Fitting a nanobody to a helical surface of an Acinetobacter DUF1871 protein

The surface we are concerned with belongs to a DUF1871 domain-containing protein from Acinetobacter. It is almost entirely helical, and it brings together the beginning of the chain, a stretch from the middle and the very end. Acidic side chains lie close to hydrophobic ones here, so an incoming protein meets quite different chemistries within a short distance.

The target sequence, which may be one domain of the protein, was: MNTEDKSDFFIHQLHEILLKDWDPKNIQKKPEFEDEYDSYIEDLLDIFAEENASQTQIVELLLYIEDTLSLKPNEKRAVSVADKIWQAFEEFIS

The starting binder, a nanobody of 113 residues, was: QVQLVESGGGLVQPGRSLRLSCAASGYKGNFLFSAWYRQAPGKQRELVASILLNGETDYADSVKGRFTISRDNGKNTVYLQMNSLKPEDTAVYYCNVFRPLYWGQGTQVTVSS

Numbering runs sequentially along each chain and follows no antibody scheme. All the structures were predicted by computer, and every outcome was calculated from the modelled interface, with nothing measured. A script chose the mutations, and each trial was built on and compared with the best design so far, which I will call the parent. At the outset, the model could not place the nanobody on the target with any confidence.

The first trial made L32V and F33L, shrinking neighboring hydrophobic residues in the binder's CDR1. With the parent's position unsettled, neither Leu32 nor Phe33 had contacts we could trust. The variant ranked worse, and its own placement was just as uncertain. Losing hydrophobic surface may have hurt, but there was no dependable structure to check that against.

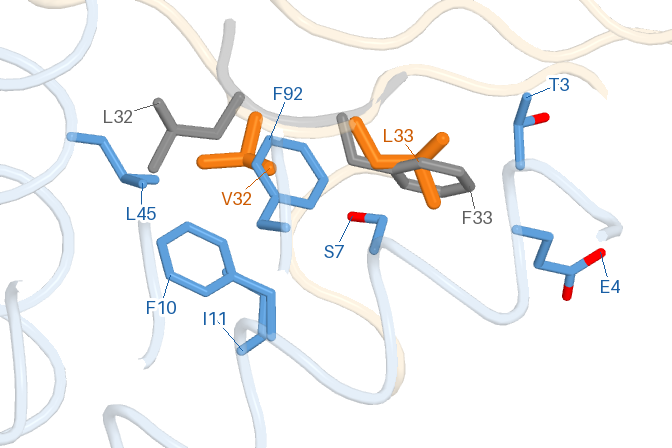
L32V and F33L are shown near target Thr3, Ser7, Leu45 and Phe92, with the old binder laid onto the new pose, old side chains in gray, new ones in orange and target residues in blue. These views use one predicted model apiece and draw its polar contacts as dashes; the text goes by what most predictions agree on, which may be fewer bonds.

The second trial paired F33L with G29T, which put a branched side chain on a flexible glycine in CDR1. Again the old residues had no known partners. This design was predicted to bind worse, and no clear binding position emerged. Both variants so far had given up the ring of binder Phe33, although neither tested that loss alone.

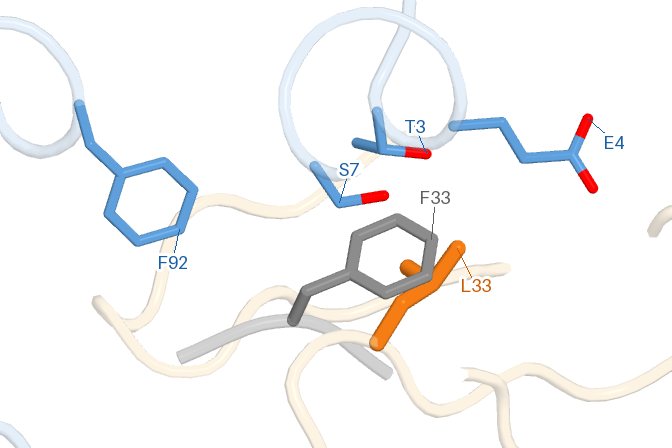
F33L is shown with target Thr3, Glu4, Ser7 and Phe92.

In the third trial, L32I moved the branch point of a CDR1 side chain, and N54R added a positive charge to CDR2. Neither original residue could be assigned a contact. Predicted affinity was lower, and the complex remained ill-defined. A positive charge might seem natural against an acidic target, but in this pairing it brought no net benefit.

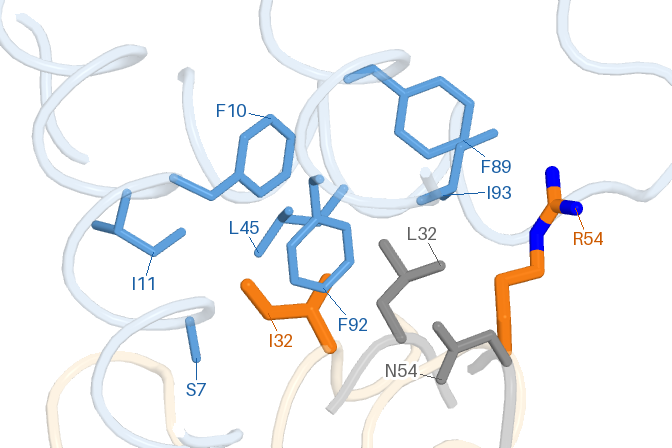
L32I and N54R are shown with target Phe10, Leu45, Phe89, Phe92 and Ile93.

The fourth trial was F33Y alone, adding a hydroxyl to a CDR1 ring whose surroundings were still unknown. By the model, the variant was less likely to bind. It had no reliable pose either, so we could attribute the decline to this mutation without seeing its cause.

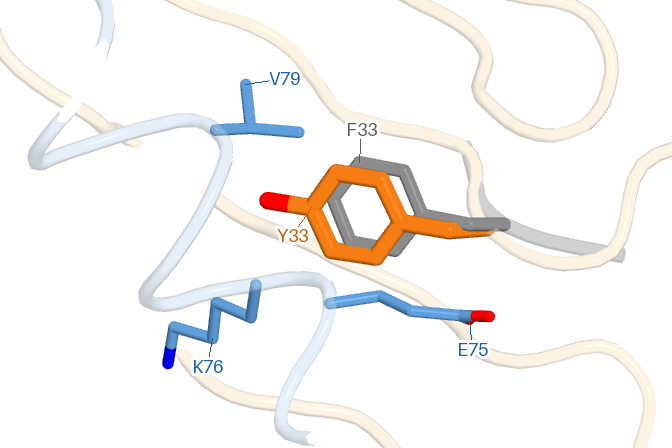
F33Y is shown near target Glu75, Lys76 and Val79, with the old binder laid onto the new pose.

The fifth trial combined Y27R and G29A, at CDR1 positions with no established contacts. It ranked about the same as the parent, which was therefore retained. This time, though, the model did settle on a pose. Binder Arg27 lay against target Glu42 and formed salt bridges with Glu42, Asp43 and Asp46, while binder Ala29 grazed target Ala49. Arginine suits such a cluster of carboxylates, yet these attractive contacts did not add up to a better design.

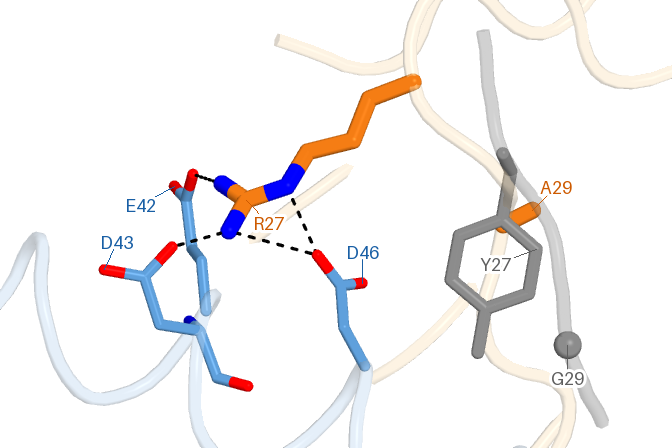
Y27R and G29A are shown with target Glu42, Asp43 and Asp46, with the old binder laid onto the new pose.

The sixth trial introduced a ring in CDR2 with L53Y and exchanged one for a charge in CDR3 with Y102K. What the old residues touched was unknown. The pair ranked worse, and the nanobody could not be placed reliably. Either mutation, or both, could have been responsible.

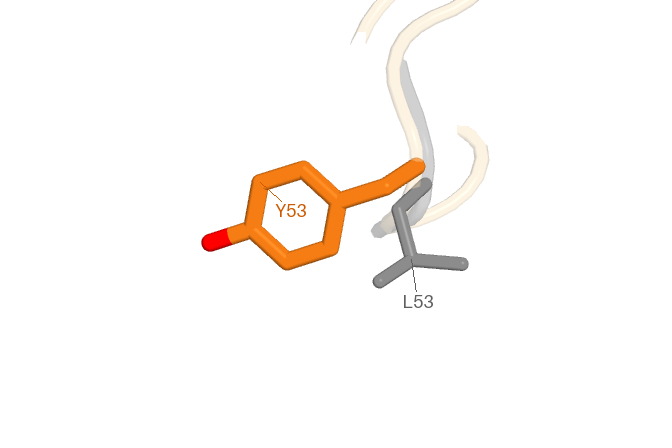
L53Y is shown with the old binder laid onto the new pose, and no target residue is near enough to be drawn.

The seventh trial, L32Q, made a hydrophobic CDR1 position polar, with Leu32 still lacking any defined partner. Predicted affinity decreased, and the pose stayed uncertain. Valine, isoleucine and glutamine had now all appeared here in poorer designs, suggesting some preference for leucine, though only glutamine was tested by itself.

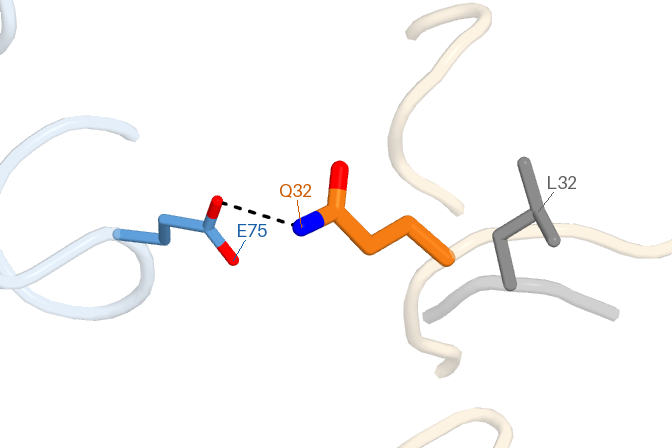
L32Q is shown near target Glu75, with the old binder laid onto the new pose.

The eighth trial brought together N30R in CDR1 and L53Y in CDR2, replacing residues that had no assignable contacts. This design was predicted to bind better and became the parent. It also had a well-defined pose. The backbone of binder Arg30 made a hydrogen bond with the backbone of target Ala49. Binder Tyr53 rested on target Phe92 and Ile93 and hydrogen-bonded to the Ile93 backbone. Tyrosine plausibly suits that spot because it offers both a nonpolar face and a polar tip. Still, L53Y had also been part of a poorer design in the sixth trial, and the gain here belonged to the pair.

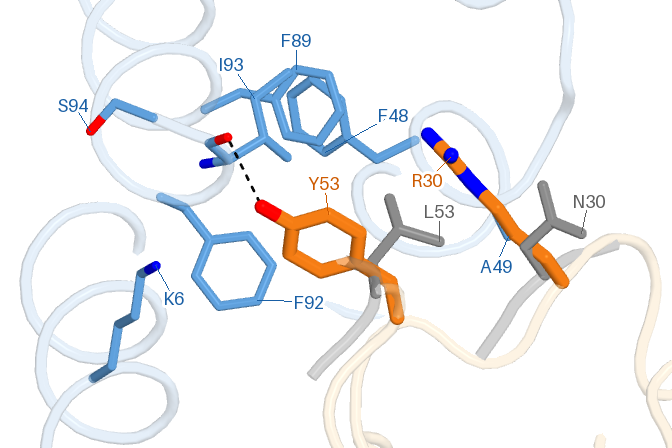
N30R and L53Y are shown with target Phe48, Ala49, Phe89, Phe92 and Ile93.

The ninth trial, Y53M, replaced that CDR2 tyrosine, with its packing on target Phe92 and Ile93 and its bond to the Ile93 backbone. Predicted affinity was essentially unchanged, and the parent kept its tyrosine. The methionine lay against target Phe89 and Ile93 without the hydrogen bond. Elsewhere, binder Arg30 gained hydrogen bonds to the backbones of target Phe48 and Glu50, and binder Leu32 shifted from target Ala49 to Leu45. Binder Phe98 lost its packing on target Phe92, as did binder Arg99 on target Leu45. The tyrosine's hydrogen bond thus seemed dispensable, perhaps because a long hydrophobic side chain and these adjustments compensated.

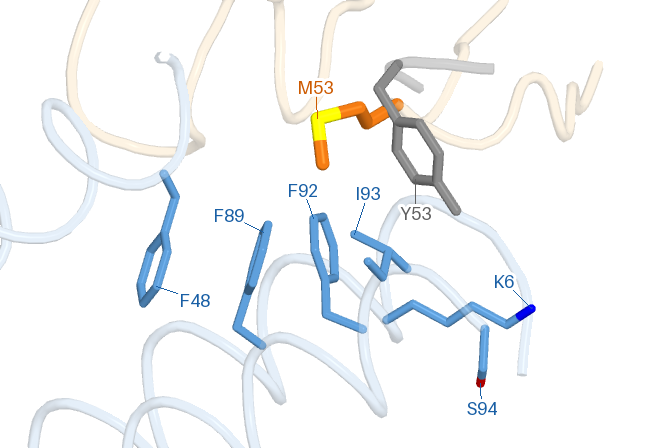
Y53M is shown with target Phe48, Phe89, Phe92 and Ile93.

The tenth trial changed CDR3 with F98G and L101K. Binder Phe98 had been nestled against target Ser7, Phe10, Ile11, Leu45 and Phe92, whereas binder Leu101 only brushed target Asp38 and Ser39. The variant ranked far better, and both mutations were carried forward. Gly98 kept only faint contact with target Ser7, Ile11 and Leu45, while Lys101 lay along target Asp38 and formed a salt bridge with it. Lysine is a more natural neighbor for aspartate than leucine is. Removing such a well-connected ring is harder to rationalize. It may have relieved crowding or freed the loop, or its cost may simply have been outweighed, and no variant separated these possibilities.

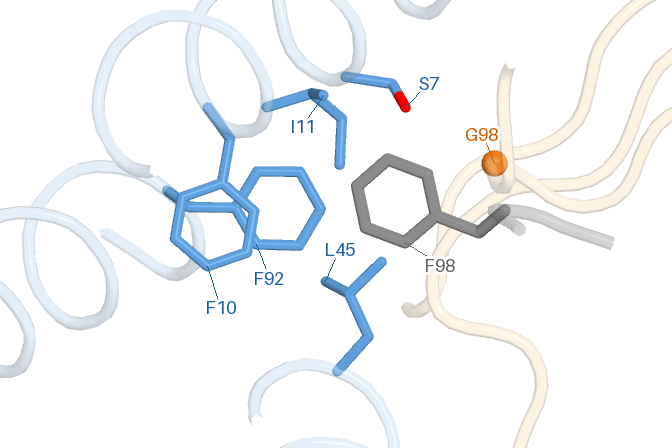
F98G is shown with target Ser7, Phe10, Ile11, Leu45 and Phe92.

The eleventh trial made E56D and D58R in CDR2. Binder Glu56 had contacted target Thr3 and formed a salt bridge with Lys6. Binder Asp58 had sat against target Asn2 and hydrogen-bonded to Thr3, including its backbone. Predicted affinity was far lower, and the model could no longer place the nanobody confidently. A shorter acid might struggle to reach the target's lysine, and arginine cannot accept hydrogen bonds as aspartate does. Either could have loosened the hold on the start of this helix.

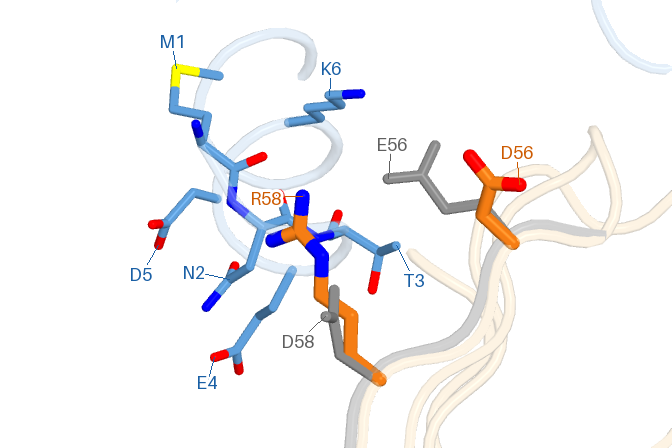
E56D and D58R are shown with target Asn2, Thr3, Glu4 and Lys6, with the variant laid onto the parent's pose.

The twelfth trial combined S50T in CDR2 with R99H in CDR3. Binder Ser50 had a hydrogen bond to target Thr3. Binder Arg99 lay across target Glu42 and Leu45, making salt bridges with Glu42 and Asp46. The model judged this design far less likely to bind, and it had no dependable pose. Histidine is shorter than arginine and mostly uncharged at neutral pH, so losing the salt bridges was a likely cause. The extra methyl at binder position 50 could also have interfered.

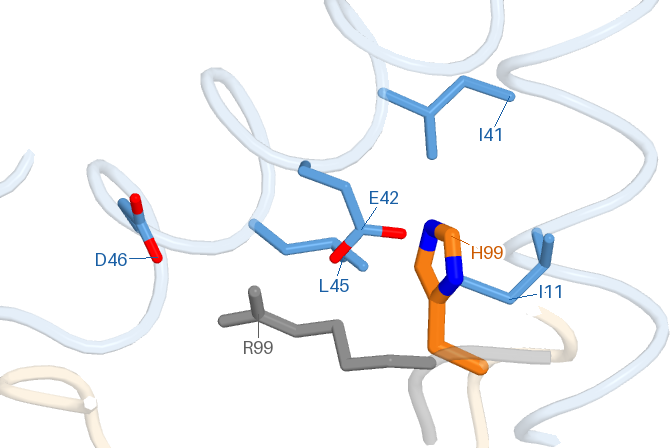
R99H is shown with target Ile11, Glu42, Leu45 and Asp46, with the variant laid onto the parent's pose.

The thirteenth trial revisited F33Y, now that this CDR1 phenylalanine could be seen resting on target Thr3, Glu4 and Ser7. As before, it ranked worse. The tyrosine touched the same residues, and binder Leu52 even gained packing on target Lys6, so the contacts did not explain the decline. Possibly the hydroxyl was partly buried without a hydrogen-bonding partner.

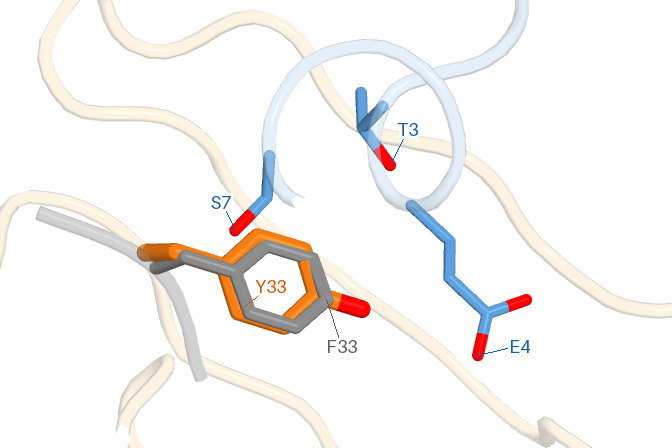
F33Y is shown with target Thr3, Glu4 and Ser7.

The fourteenth trial was R30V in CDR1, where the arginine packed against target Ala49 and shared a backbone hydrogen bond with it. The variant was predicted to bind far worse. Valine preserved the backbone bond but lost the packing, a small visible change for so large an effect. Arginine's length, or its charge near an acidic surface, may have contributed more than its direct contacts suggested.

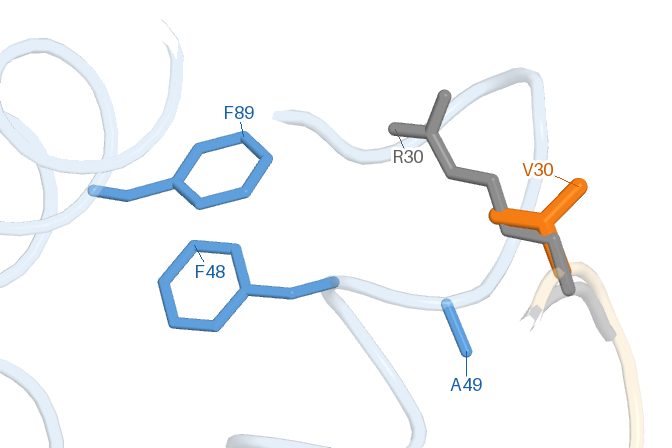
R30V is shown with target Phe48, Ala49 and Phe89.

The fifteenth trial placed serines in CDR2 and CDR3 through T57S and K101S. Binder Thr57 had only skimmed target Thr3, while binder Lys101 had its packing and salt bridge with target Asp38. Predicted affinity decreased sharply, and the pose became unreliable. Serine has neither lysine's reach nor its charge, which made position 101 the more obvious suspect, although the two mutations were not tested apart.

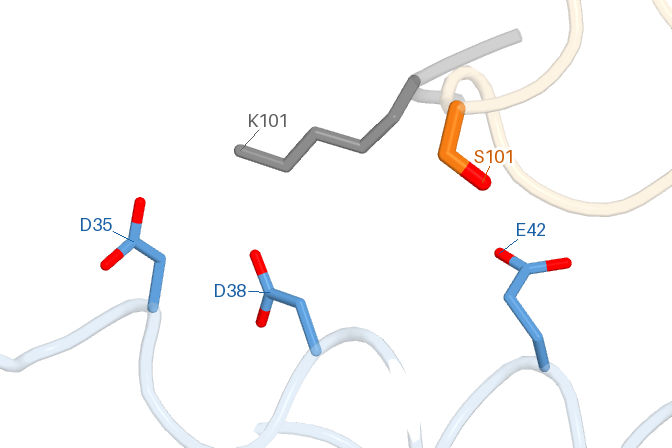
K101S is shown with target Asp35, Asp38 and Glu42, with the variant laid onto the parent's pose.

The sixteenth trial, T57Y, put a large ring at that same CDR2 position, where threonine made only glancing contact with target Thr3. Predicted affinity increased, and this design became the parent. The tyrosine itself hardly touched target Thr3 either, so no new contact accounted for the gain. It may have acted indirectly, by supporting the loop between binder Glu56 and Asp58.

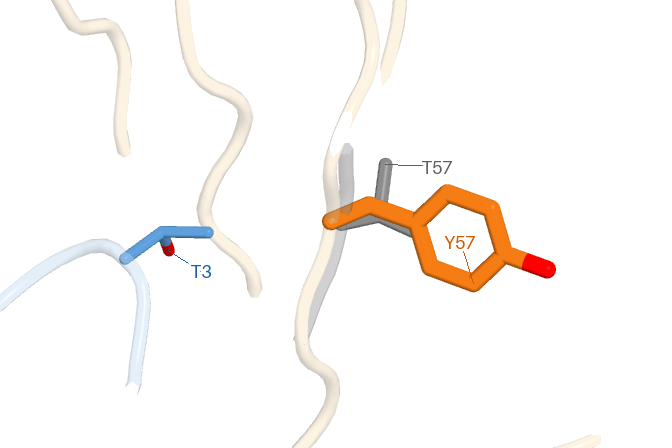
T57Y is shown with target Thr3.

The seventeenth trial combined F33Y in CDR1 with Y53L in CDR2. Binder Phe33 had packed on target Thr3, Glu4 and Ser7, and binder Tyr53 on target Phe92 and Ile93, with its hydrogen bond to the Ile93 backbone. This variant ranked worse and was set aside. Tyr33 kept the same neighbors, but Leu53 retained only slight contact with target Ile93. Binder Asn54 gained packing on that isoleucine, and binder Arg30 bonded to the backbones of target Phe48 and Glu50. Meanwhile binder Leu32, Leu47 and Asp58 lost their packing on target Ala49, Glu4 and Asn2, respectively. Leucine may lack the reach of tyrosine or methionine, but F33Y had been unfavorable by itself and could explain the result.

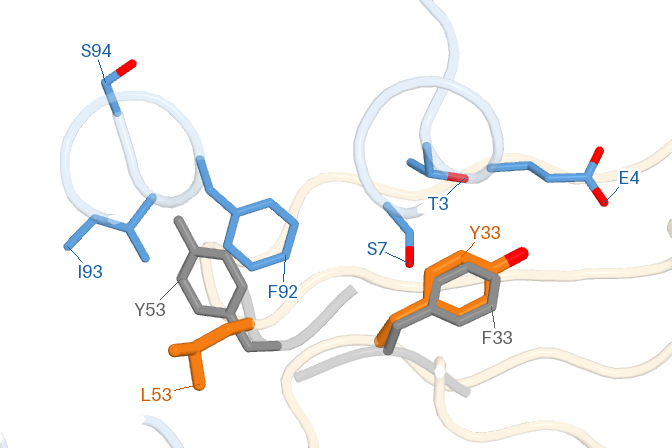
F33Y and Y53L are shown with target Thr3, Glu4, Ser7, Phe92 and Ile93.

The best design overall was therefore the one from the sixteenth trial, carrying N30R, L53Y, T57Y, F98G and L101K. It ranked far better than the starting nanobody and had a confidently predicted interface.

Its sequence was: QVQLVESGGGLVQPGRSLRLSCAASGYKGRFLFSAWYRQAPGKQRELVASILYNGEYDYADSVKGRFTISRDNGKNTVYLQMNSLKPEDTAVYYCNVGRPKYWGQGTQVTVSS

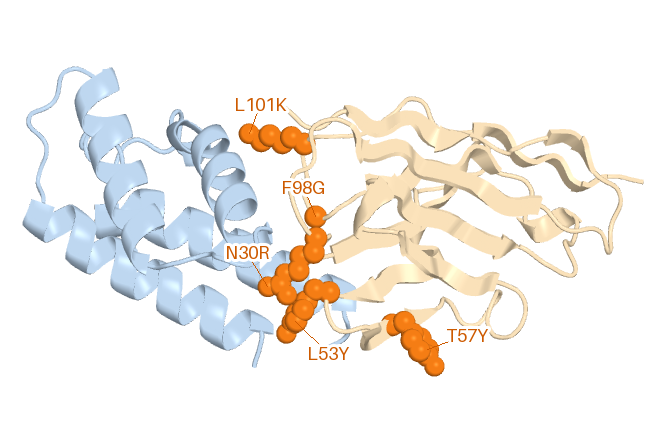
The whole final complex is shown with the target in pale blue, the binder in pale orange and side chains that differ from the start as orange spheres.

So what does this target want from a binder? Along its acidic middle stretch, the predictions favor long, positively charged side chains, with binder Arg99 facing target Glu42 and Asp46, and binder Lys101 facing target Asp38. Around them, binder Tyr102 covered target Glu42 and binder Pro100 covered target Ile11, while glycine served at binder position 98, though its own contribution was never isolated.

At the start of the target's chain, the predictions favor acids and hydrogen-bonding groups. Binder Glu56 paired with target Lys6, binder Ser50 and Asp58 bonded to target Thr3, and the binder's framework residues Tyr37 and Leu47 met target Glu4. Binder position 33 did best as phenylalanine, and position 57 did better as tyrosine than threonine.

Over the target's hydrophobic patch of Phe48, Ala49, Phe92 and Ile93, the predictions favor leucine at binder position 32 and tyrosine or methionine at position 53, with binder Leu52 and Tyr27 adding packing and arginine at binder position 30 beside target Ala49. They argue against tyrosine at position 33, glutamine at 32 and valine at 30 and, less certainly because those mutations came in pairs, against shortening, neutralizing or reversing the binder's charged residues at 56, 58, 99 and 101.